Fitting a nanobody to the PNKP phosphatase domain of Methylophaga aminisulfidivorans

A surface that mixes charged and oily side chains sets a binder two tasks at once: it must cover the nonpolar groups closely, and it must offer partners to any charges it takes out of water. Such a site lies on our target, the polynucleotide kinase PNKP phosphatase domain-containing protein from Methylophaga aminisulfidivorans. The binder is a nanobody of 124 residues. All structures and binding changes described here are computed predictions, and none has been confirmed by measurement.

Target sequence: MTDKPLYIFDIDGTLANIEHRLHFIKSEKQDWESFNKECFYDQPYKDICFLAMSLMMSSDVYFFTGRMDKPEDEVRINTWKWLERNLNSYIDEERLVMRANSDYRPDDIVKEEMYKNMLQEDKDRLICVFDDRQRVVDMWRSIGVRCLQVKEGDY

Starting nanobody: QVQLVESVGGLVQPGDSLRLSCAASGPIAYINRMAWFRQVPGKEREFVSHIKLLGSSDYADSVEGRFTISRDSAKRTVYLQMNTLAPEDTAAYYCAAPFMFRRKSRSESSYDSWGQGTLVTVSS

Predicted starting complex, target first:
Amino acid sequence: MTDKPLYIFDIDGTLANIEHRLHFIKSEKQDWESFNKECFYDQPYKDICFLAMSLMMSSDVYFFTGRMDKPEDEVRINTWKWLERNLNSYIDEERLVMRANSDYRPDDIVKEEMYKNMLQEDKDRLICVFDDRQRVVDMWRSIGVRCLQVKEGDY
Amino acid sequence: QVQLVESVGGLVQPGDSLRLSCAASGPIAYINRMAWFRQVPGKEREFVSHIKLLGSSDYADSVEGRFTISRDSAKRTVYLQMNTLAPEDTAAYYCAAPFMFRRKSRSESSYDSWGQGTLVTVSS
Repeated sequence: MTDKPLYIFDIDGTLANIEHRLHFIKSEKQDWESFNKECFYDQPYKDICFLAMSLMMSSDVYFFTGRMDKPEDEVRINTWKWLERNLNSYIDEERLVMRANSDYRPDDIVKEEMYKNMLQEDKDRLICVFDDRQRVVDMWRSIGVRCLQVKEGDY
Repeated sequence: QVQLVESVGGLVQPGDSLRLSCAASGPIAYINRMAWFRQVPGKEREFVSHIKLLGSSDYADSVEGRFTISRDSAKRTVYLQMNTLAPEDTAAYYCAAPFMFRRKSRSESSYDSWGQGTLVTVSS
């Protein structure tokens, strides 16, 4: 009767190594489209992916990502396939929560909105969030949610 | 905050087809599933069909093979193509969506965003 523990994982910089595509957003003219399109080729952080796989055996694991759900670029389906490949298991597509198409707000604003839209019963069973980006980590902690920063992001 | 708006239903003859649509607006990034339910006056709402964003679908036994659910992901619109309509299909049809993290369910209690409903009448 008691619901399982719930965990939330970020993708970019947490499960997925994005270093090969950082140059698109560190340039003077940021190229977010190319940054997002290259996500298909991300190598996994195998240690964090193994942790996620382990938690999935006994818990509900959800994925909150700032990747833009841009249908013409198939970002959602390619992100979902990436997760299934690198976590070696079926992922219910409803567990993948993405930034809406054409939503250019900062990551922390978008992820806080995702949290606010969770049912209270799911908020109550949330054990912690895994994320790397300091702005987002600070947001989670400011609203009383334990956030484990897997590494510092400089983007 | 999510708003769901169904198309106008109609009065049709047995054997006819009718297509309903449901347009979602508001913070729709969190709508990974949209569903159709129907209600005959004096009875409980019953599940008709649902579709997920990646296209997988489910149908109640009573409509499988006759009804087809589909979506236009660019517009966040879901369609219900109802073929071979019979008098027992007469009902108010409702579009519905759950909040994220709701269990997959054919139960109306798993859905918290609802359209106003649209009447489909199949004459006898």

Residues are numbered sequentially along each chain, without an antibody numbering scheme. At the start, the binder's CDR1 and CDR2 loops share an acidic stretch of the target, Asp92, Glu93 and Glu94, with CDR2 also reaching target Arg76, Ile77 and Trp80. CDR3 covers a largely nonpolar patch around target Phe64, Val97 and Met118. Each candidate is made by editing the current lead, the best design so far, and is compared with it.

1. The first candidate carries Asn32→Ala in CDR1, and the predicted verdict is an impaired binder. Asn32 rests against target Glu94 and hydrogen-bonds to its backbone. Alanine's methyl group cannot make that bond, which may be why the candidate has no reliable modelled pose in this background. The starting design remains the lead.

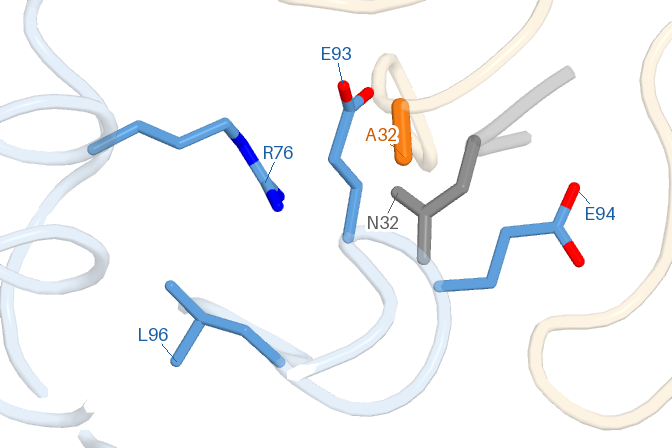
Asn32→Ala near target Arg76, Glu93 and Glu94, with the old side chain in gray, the new one in orange and target residues in blue. These views use one predicted model apiece and draw its polar contacts as dashes; only those that persist from model to model count as bonds in the text.

2. With Arg103→His in CDR3, affinity is estimated to be close to that of the current lead. Arg103 has no persistent partner on the target, and histidine only grazes target Arg95. Little seems to be given up or gained, and the edit is not kept.

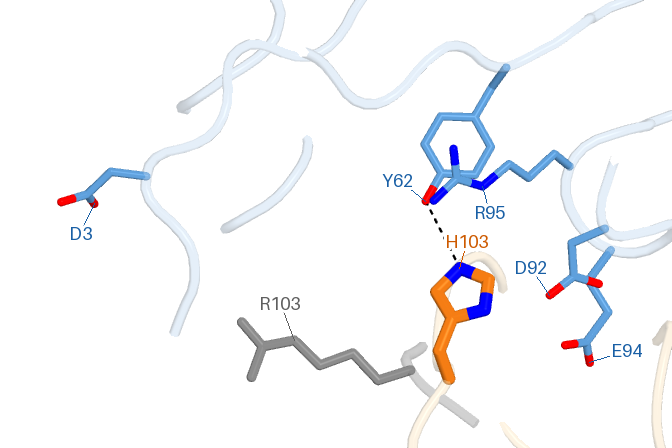
Arg103→His with target Asp92, Glu94 and Arg95.

3. Incorporating Phe101→Trp in CDR3 is expected to reduce affinity. Phe101 nestles among target Tyr62, Phe64, Val97, Met118 and Asp122, a mostly hydrophobic setting that suits a phenyl ring. The tryptophan candidate cannot be placed on the target with confidence. Its larger double ring may not fit the same space, so phenylalanine stays.

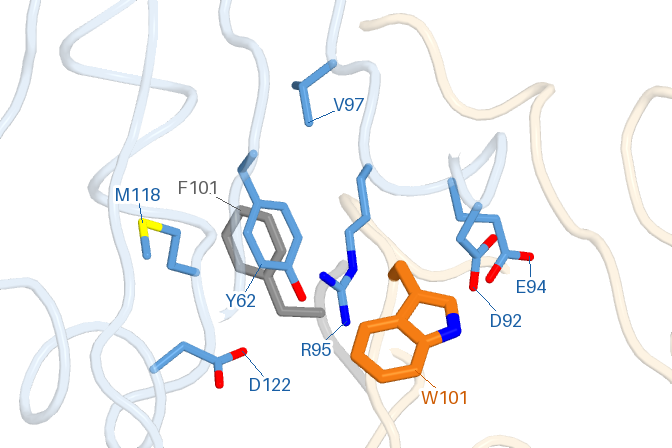
Phe101→Trp with target Tyr62, Val97, Met118 and Asp122.

4. Next comes Leu53→Tyr + Arg103→Val, in CDR2 and CDR3, whose binding is predicted to be weaker than the current lead's. Leu53 lies against target Arg76, and its backbone hydrogen-bonds to target Glu93, while Arg103 has no regular contact. No dependable pose emerges for the pair. A rigid ring may be awkward at position 53, but neither edit is tested alone, so the blame cannot be assigned. Both are dropped.

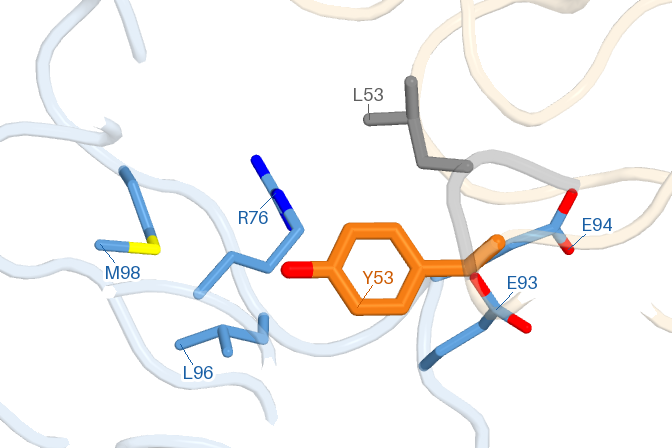
Leu53→Tyr, with the variant laid onto the earlier design's pose, near target Arg76, Glu93 and Glu94.

5. When Leu54→Ile is introduced into CDR2, predicted binding declines. Leu54 fits against target Arg76, Ile77, Trp80 and Glu93, and its backbone also hydrogen-bonds to that glutamate. Isoleucine is equally large and oily but branches closer to the backbone, and it leaves the pose uncertain. This suggests that shape matters here as well as hydrophobicity. Leucine is retained.

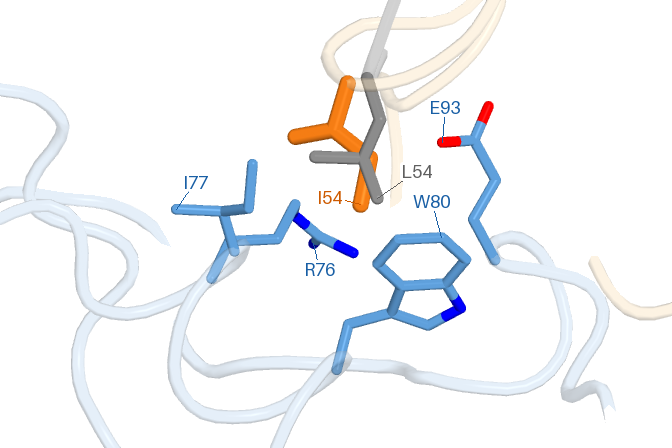
Leu54→Ile with target Arg76, Ile77, Trp80 and Glu93.

6. For Arg33→His in CDR1, the computed verdict is a poorer binder. Arg33 lies along target Glu94 and forms a salt bridge with it. Histidine is shorter and mostly uncharged at neutral pH, so it probably cannot replace that pairing. The model finds no convincing placement, and the lead is unchanged.

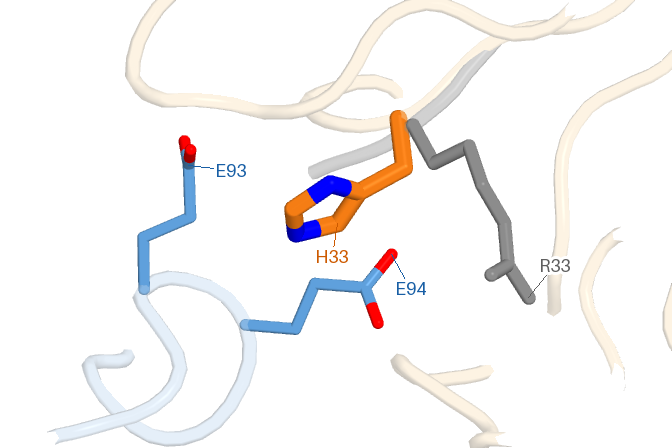
Arg33→His, with the variant laid onto the earlier design's pose, beside target Glu93 and Glu94.

7. The affinity of the Phe101→Asn candidate is estimated to be lower than the current lead's. A small polar amide replaces the ring that covers target Tyr62, Phe64, Val97 and Met118, and again no trustworthy pose results. Asparagine would cover less of this patch and find few hydrogen-bond partners there, a likely reason for the loss. The edit is set aside.

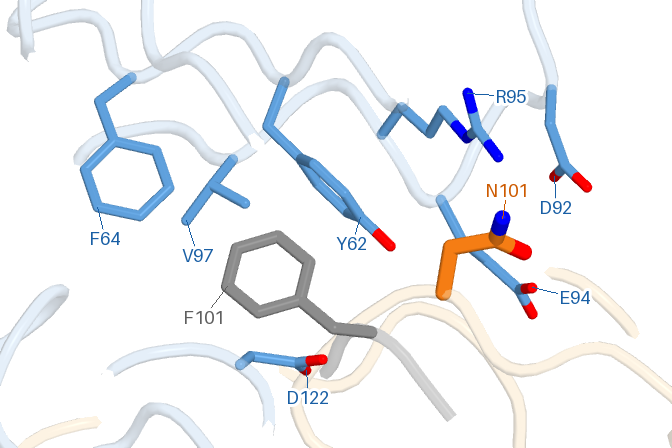
Phe101→Asn with target Tyr62, Phe64, Val97 and Asp122.

8. Incorporating Leu53→Lys in CDR2 is predicted to boost affinity greatly. Like leucine, lysine lies against target Arg76, but its charged tip also reaches target Asp69 to form a salt bridge. The backbone bond from position 53 to target Glu93 is no longer seen, while binder Lys52 gains a salt bridge to target Glu94. A long, flexible chain apparently preserves the packing while adding favorable charge pairing. This candidate becomes the lead.

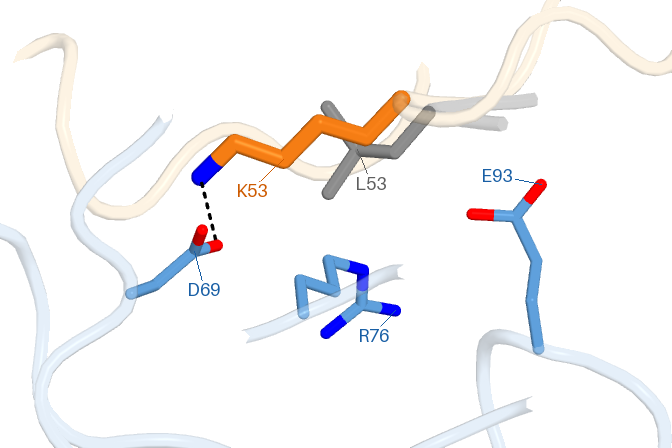
Leu53→Lys with target Asp69, Arg76 and Glu93.

9. The candidate Asn32→Ala + Glu108→Pro, edited in CDR1 and CDR3, is modelled as binding more strongly than the current lead. In that lead, Asn32 only brushes target Arg76 and Glu94, so it no longer has the hydrogen bond that was at stake in candidate 1. Ala32 sits against target Glu94. Position 108 makes no lasting contact with either side chain, though proline could stiffen the loop and removes a negative charge from a binder facing an acidic site. The two contributions cannot be separated, and both edits are carried forward. An edit that fails in one background can belong to a gain in another.

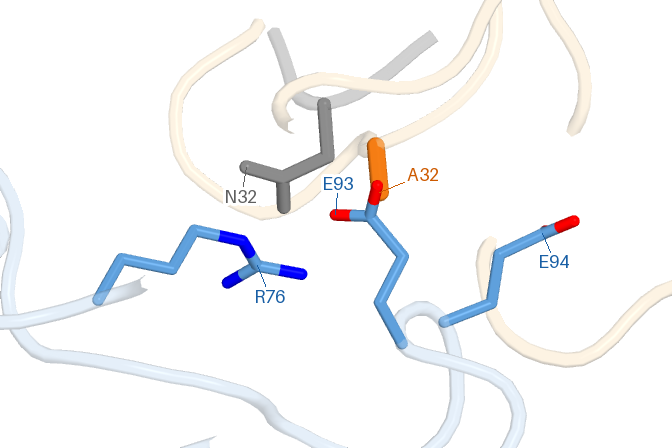
Asn32→Ala with target Arg76, Glu93 and Glu94.

10. When Phe101→Val enters the current lead, predicted binding falls sharply. Phenylalanine's contacts with target Tyr62, Phe64, Val97 and Met118 disappear, and valine touches target Glu94 instead. Binder Lys52 also loses its salt bridge to that glutamate. Taken with tryptophan and asparagine, this suggests that the patch needs a nonpolar group of about phenylalanine's size and shape. Phe101 is kept.

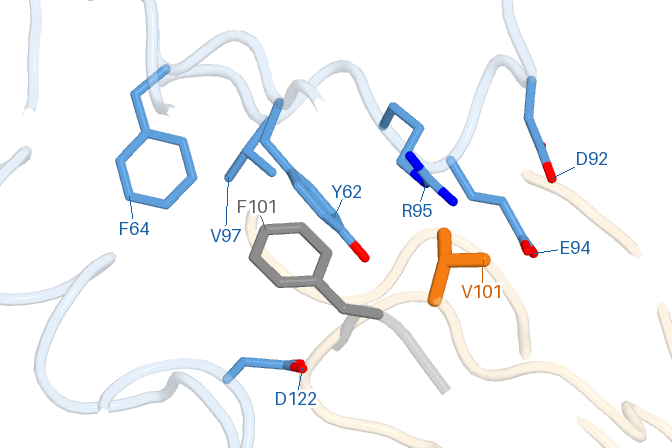
Phe101→Val with target Tyr62, Phe64, Glu94 and Val97.

11. For Lys53→Ser in CDR2, the predicted verdict is a badly impaired binder. Lysine pairs with target Asp69, at the price of lying near the like charge of target Arg76. Serine gives up that salt bridge, still touches Arg76, and hydrogen-bonds to it and to target Glu93. Binder Tyr30 loses its contacts with target Glu113 and Met114 and bonds to Arg76 instead, while binder Ile28 and Phe99 pick up target Asp103 and Asn117, respectively. These new contacts seem a poor trade for the old arrangement, and Lys53 stays.

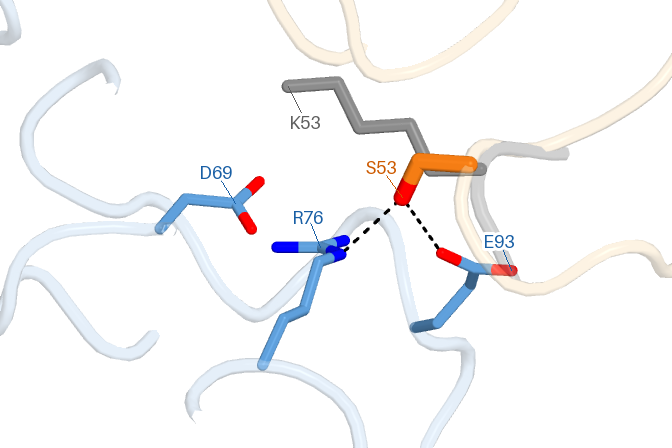
Lys53→Ser with target Asp69, Arg76 and Glu93.

12. With Met100→Leu in CDR3, affinity is estimated to be below that of the current lead. Methionine lies against target Val97, Asn117 and Met118. Leucine keeps these neighbors and adds target Phe64, so the contacts do not explain the decline. Its branched chain may adapt less easily than methionine's flexible one. The edit is not adopted.

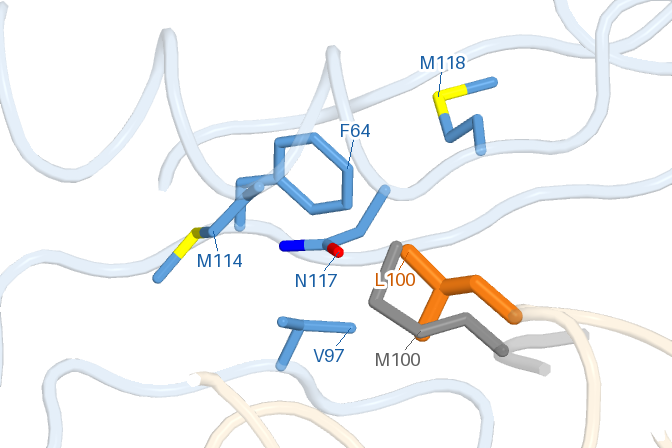
Met100→Leu with target Phe64, Val97, Asn117 and Met118.

13. Incorporating Lys52→Ser in CDR2 is expected to raise affinity. Lysine forms salt bridges with target Asp92 and Glu94 and lies against Glu93 and Glu94, whereas serine simply hydrogen-bonds to Glu93. Its neighbors adjust: binder Arg33 gains a salt bridge to target Glu93 while losing its packing on Glu94, and binder Leu54 loses its backbone bond to Glu93. In CDR3, Phe101 reaches target Leu6, and Arg102 trades contact with target Leu119 for a salt bridge to Asp122. The smaller residue may let the loops settle better, outweighing its own lost charge pairs. This is the new lead.

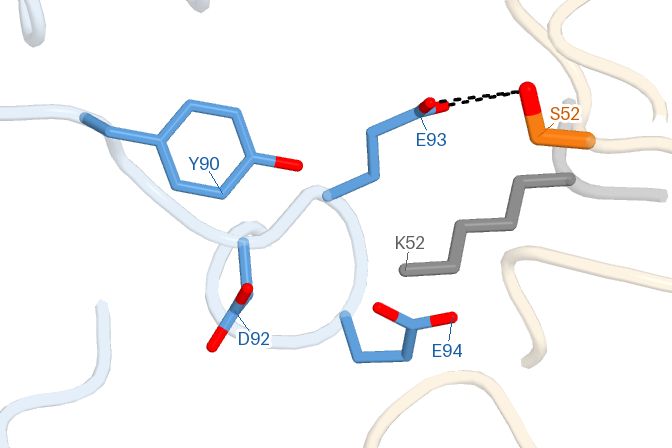
Lys52→Ser with target Asp92, Glu93 and Glu94.

14. The candidate Ile31→Val + Met100→Leu, edited in CDR1 and CDR3, is predicted to bind far more weakly than the current lead. Ile31 has no stable contact with the target, while Met100 now touches target Phe64 as well as Val97, Asn117 and Met118. The pair yields no credible pose. Candidate 12 makes leucine a suspect, but this comparison alone cannot clear valine. Neither edit is kept.

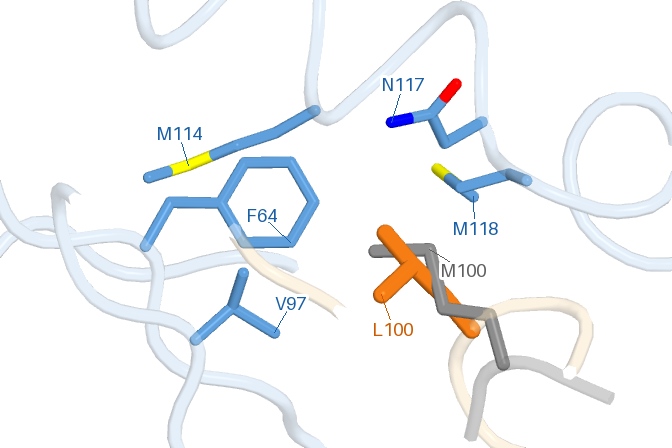
Met100→Leu beside target Phe64, Val97, Met114 and Met118.

15. When Leu54→Tyr is introduced into CDR2, computed binding drops steeply. Leucine still occupies its niche among target Arg76, Ile77, Trp80 and Glu93, but the tyrosine candidate has no well-defined pose. A long ring with a polar tip may be too much for this space. Since isoleucine also fares poorly, the niche appears selective for leucine's shape, and Leu54 remains.

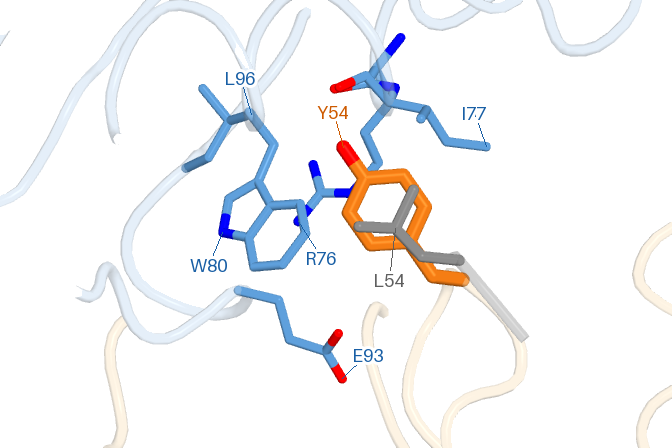
Leu54→Tyr with target Arg76, Ile77, Trp80 and Glu93.

16. For Tyr30→Ile + Ser52→Lys, in CDR1 and CDR2, the predicted verdict is a much weaker binder. Tyr30 spans target Val97, Glu113, Met114 and Asn117 and hydrogen-bonds to Glu113, whereas isoleucine merely skims Asn117. Lys52 regains its salt bridge to target Asp92, but the pose shifts and several changes from candidate 13 reverse, including the contacts of binder Arg33 with target Glu93 and binder Phe101 with target Leu6. Binder Phe99 also leaves target Leu119. Lysine is already disfavored at position 52, and losing the tyrosine probably adds to the cost, although that edit is not tested alone. The lead stands.

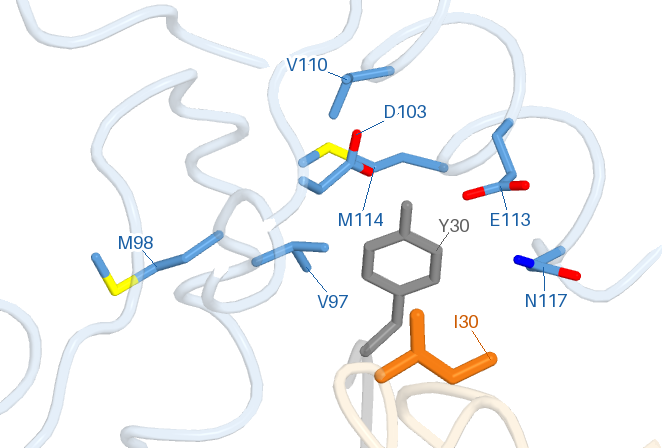
Tyr30→Ile with target Val97, Glu113, Met114 and Asn117.

17. With Met100→Leu alone, now in the Ser52 background, affinity is estimated to be far below the current lead's. Methionine's fit against target Phe64, Val97, Asn117 and Met118 gives way to an unresolved pose. This edit is therefore enough to account for the decline in candidate 14. The penalty is larger than in candidate 12, perhaps because the adjusted interface leaves less room for a branched chain. Methionine stays.

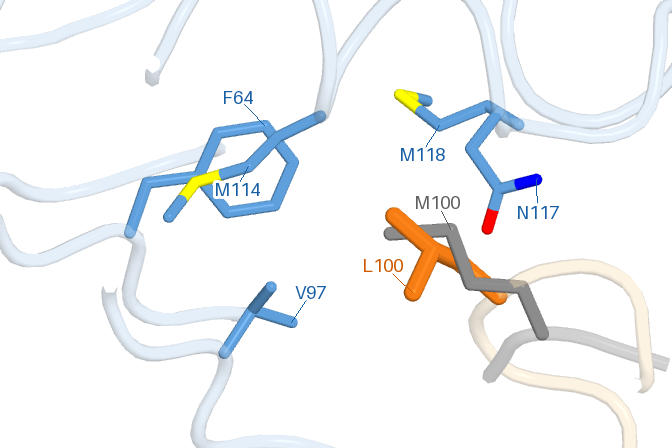
Met100→Leu with target Phe64, Val97, Met114, Asn117 and Met118.

The best design overall is candidate 13, which differs from the start by Asn32→Ala + Lys52→Ser + Leu53→Lys + Glu108→Pro. It is predicted to bind far better than the starting nanobody, and its interface is modelled with confidence.

Final nanobody: QVQLVESVGGLVQPGDSLRLSCAASGPIAYIARMAWFRQVPGKEREFVSHISKLGSSDYADSVEGRFTISRDSAKRTVYLQMNTLAPEDTAAYYCAAPFMFRRKSRSPSSYDSWGQGTLVTVSS

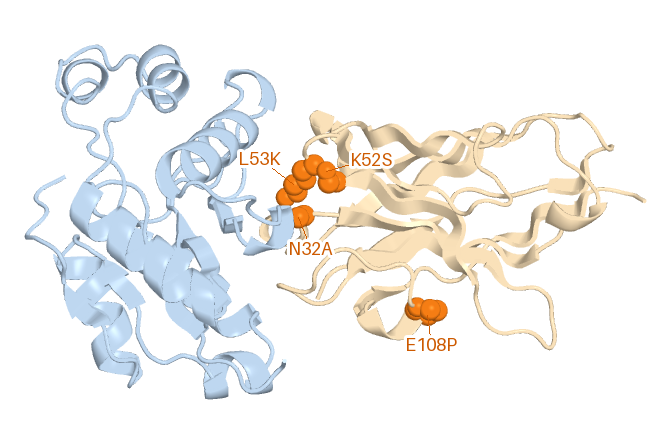
The whole final complex, with the target in pale blue, the binder in pale orange and the side chains that differ from the start as orange spheres.

For this target, the predictions favor closely fitted hydrophobic side chains: binder Phe101 against target Leu6, Tyr62, Phe64, Val97 and Met118, flexible Met100 beside it, and Leu54 against target Ile77 and Trp80. They also appear to favor binder Tyr30, which combines broad packing with a hydrogen bond to target Glu113.

Around these residues, the models favor positive charge in particular places. Binder Arg33 pairs with target Glu93 and Glu94, next to a small polar Ser52. In the final model, binder Arg102 pairs with target Glu121 and Asp122, and binder Arg103 with target Asp92, though histidine at 103 made little difference in the starting design. Position 53 does best with lysine, yet its salt bridge to target Asp69 is absent from the final model, so that bridge may not be the whole explanation. Ala32 and Pro108 are supported only as a pair.

The predictions argue against changing the size or branching of the side chains at binder positions 54, 100 and 101, even by seemingly conservative edits, and against shortening the basic residues at 33 and 53. They also warn against placing a positive charge beside every target carboxylate, since position 52 fares better with serine than with a salt-bridging lysine.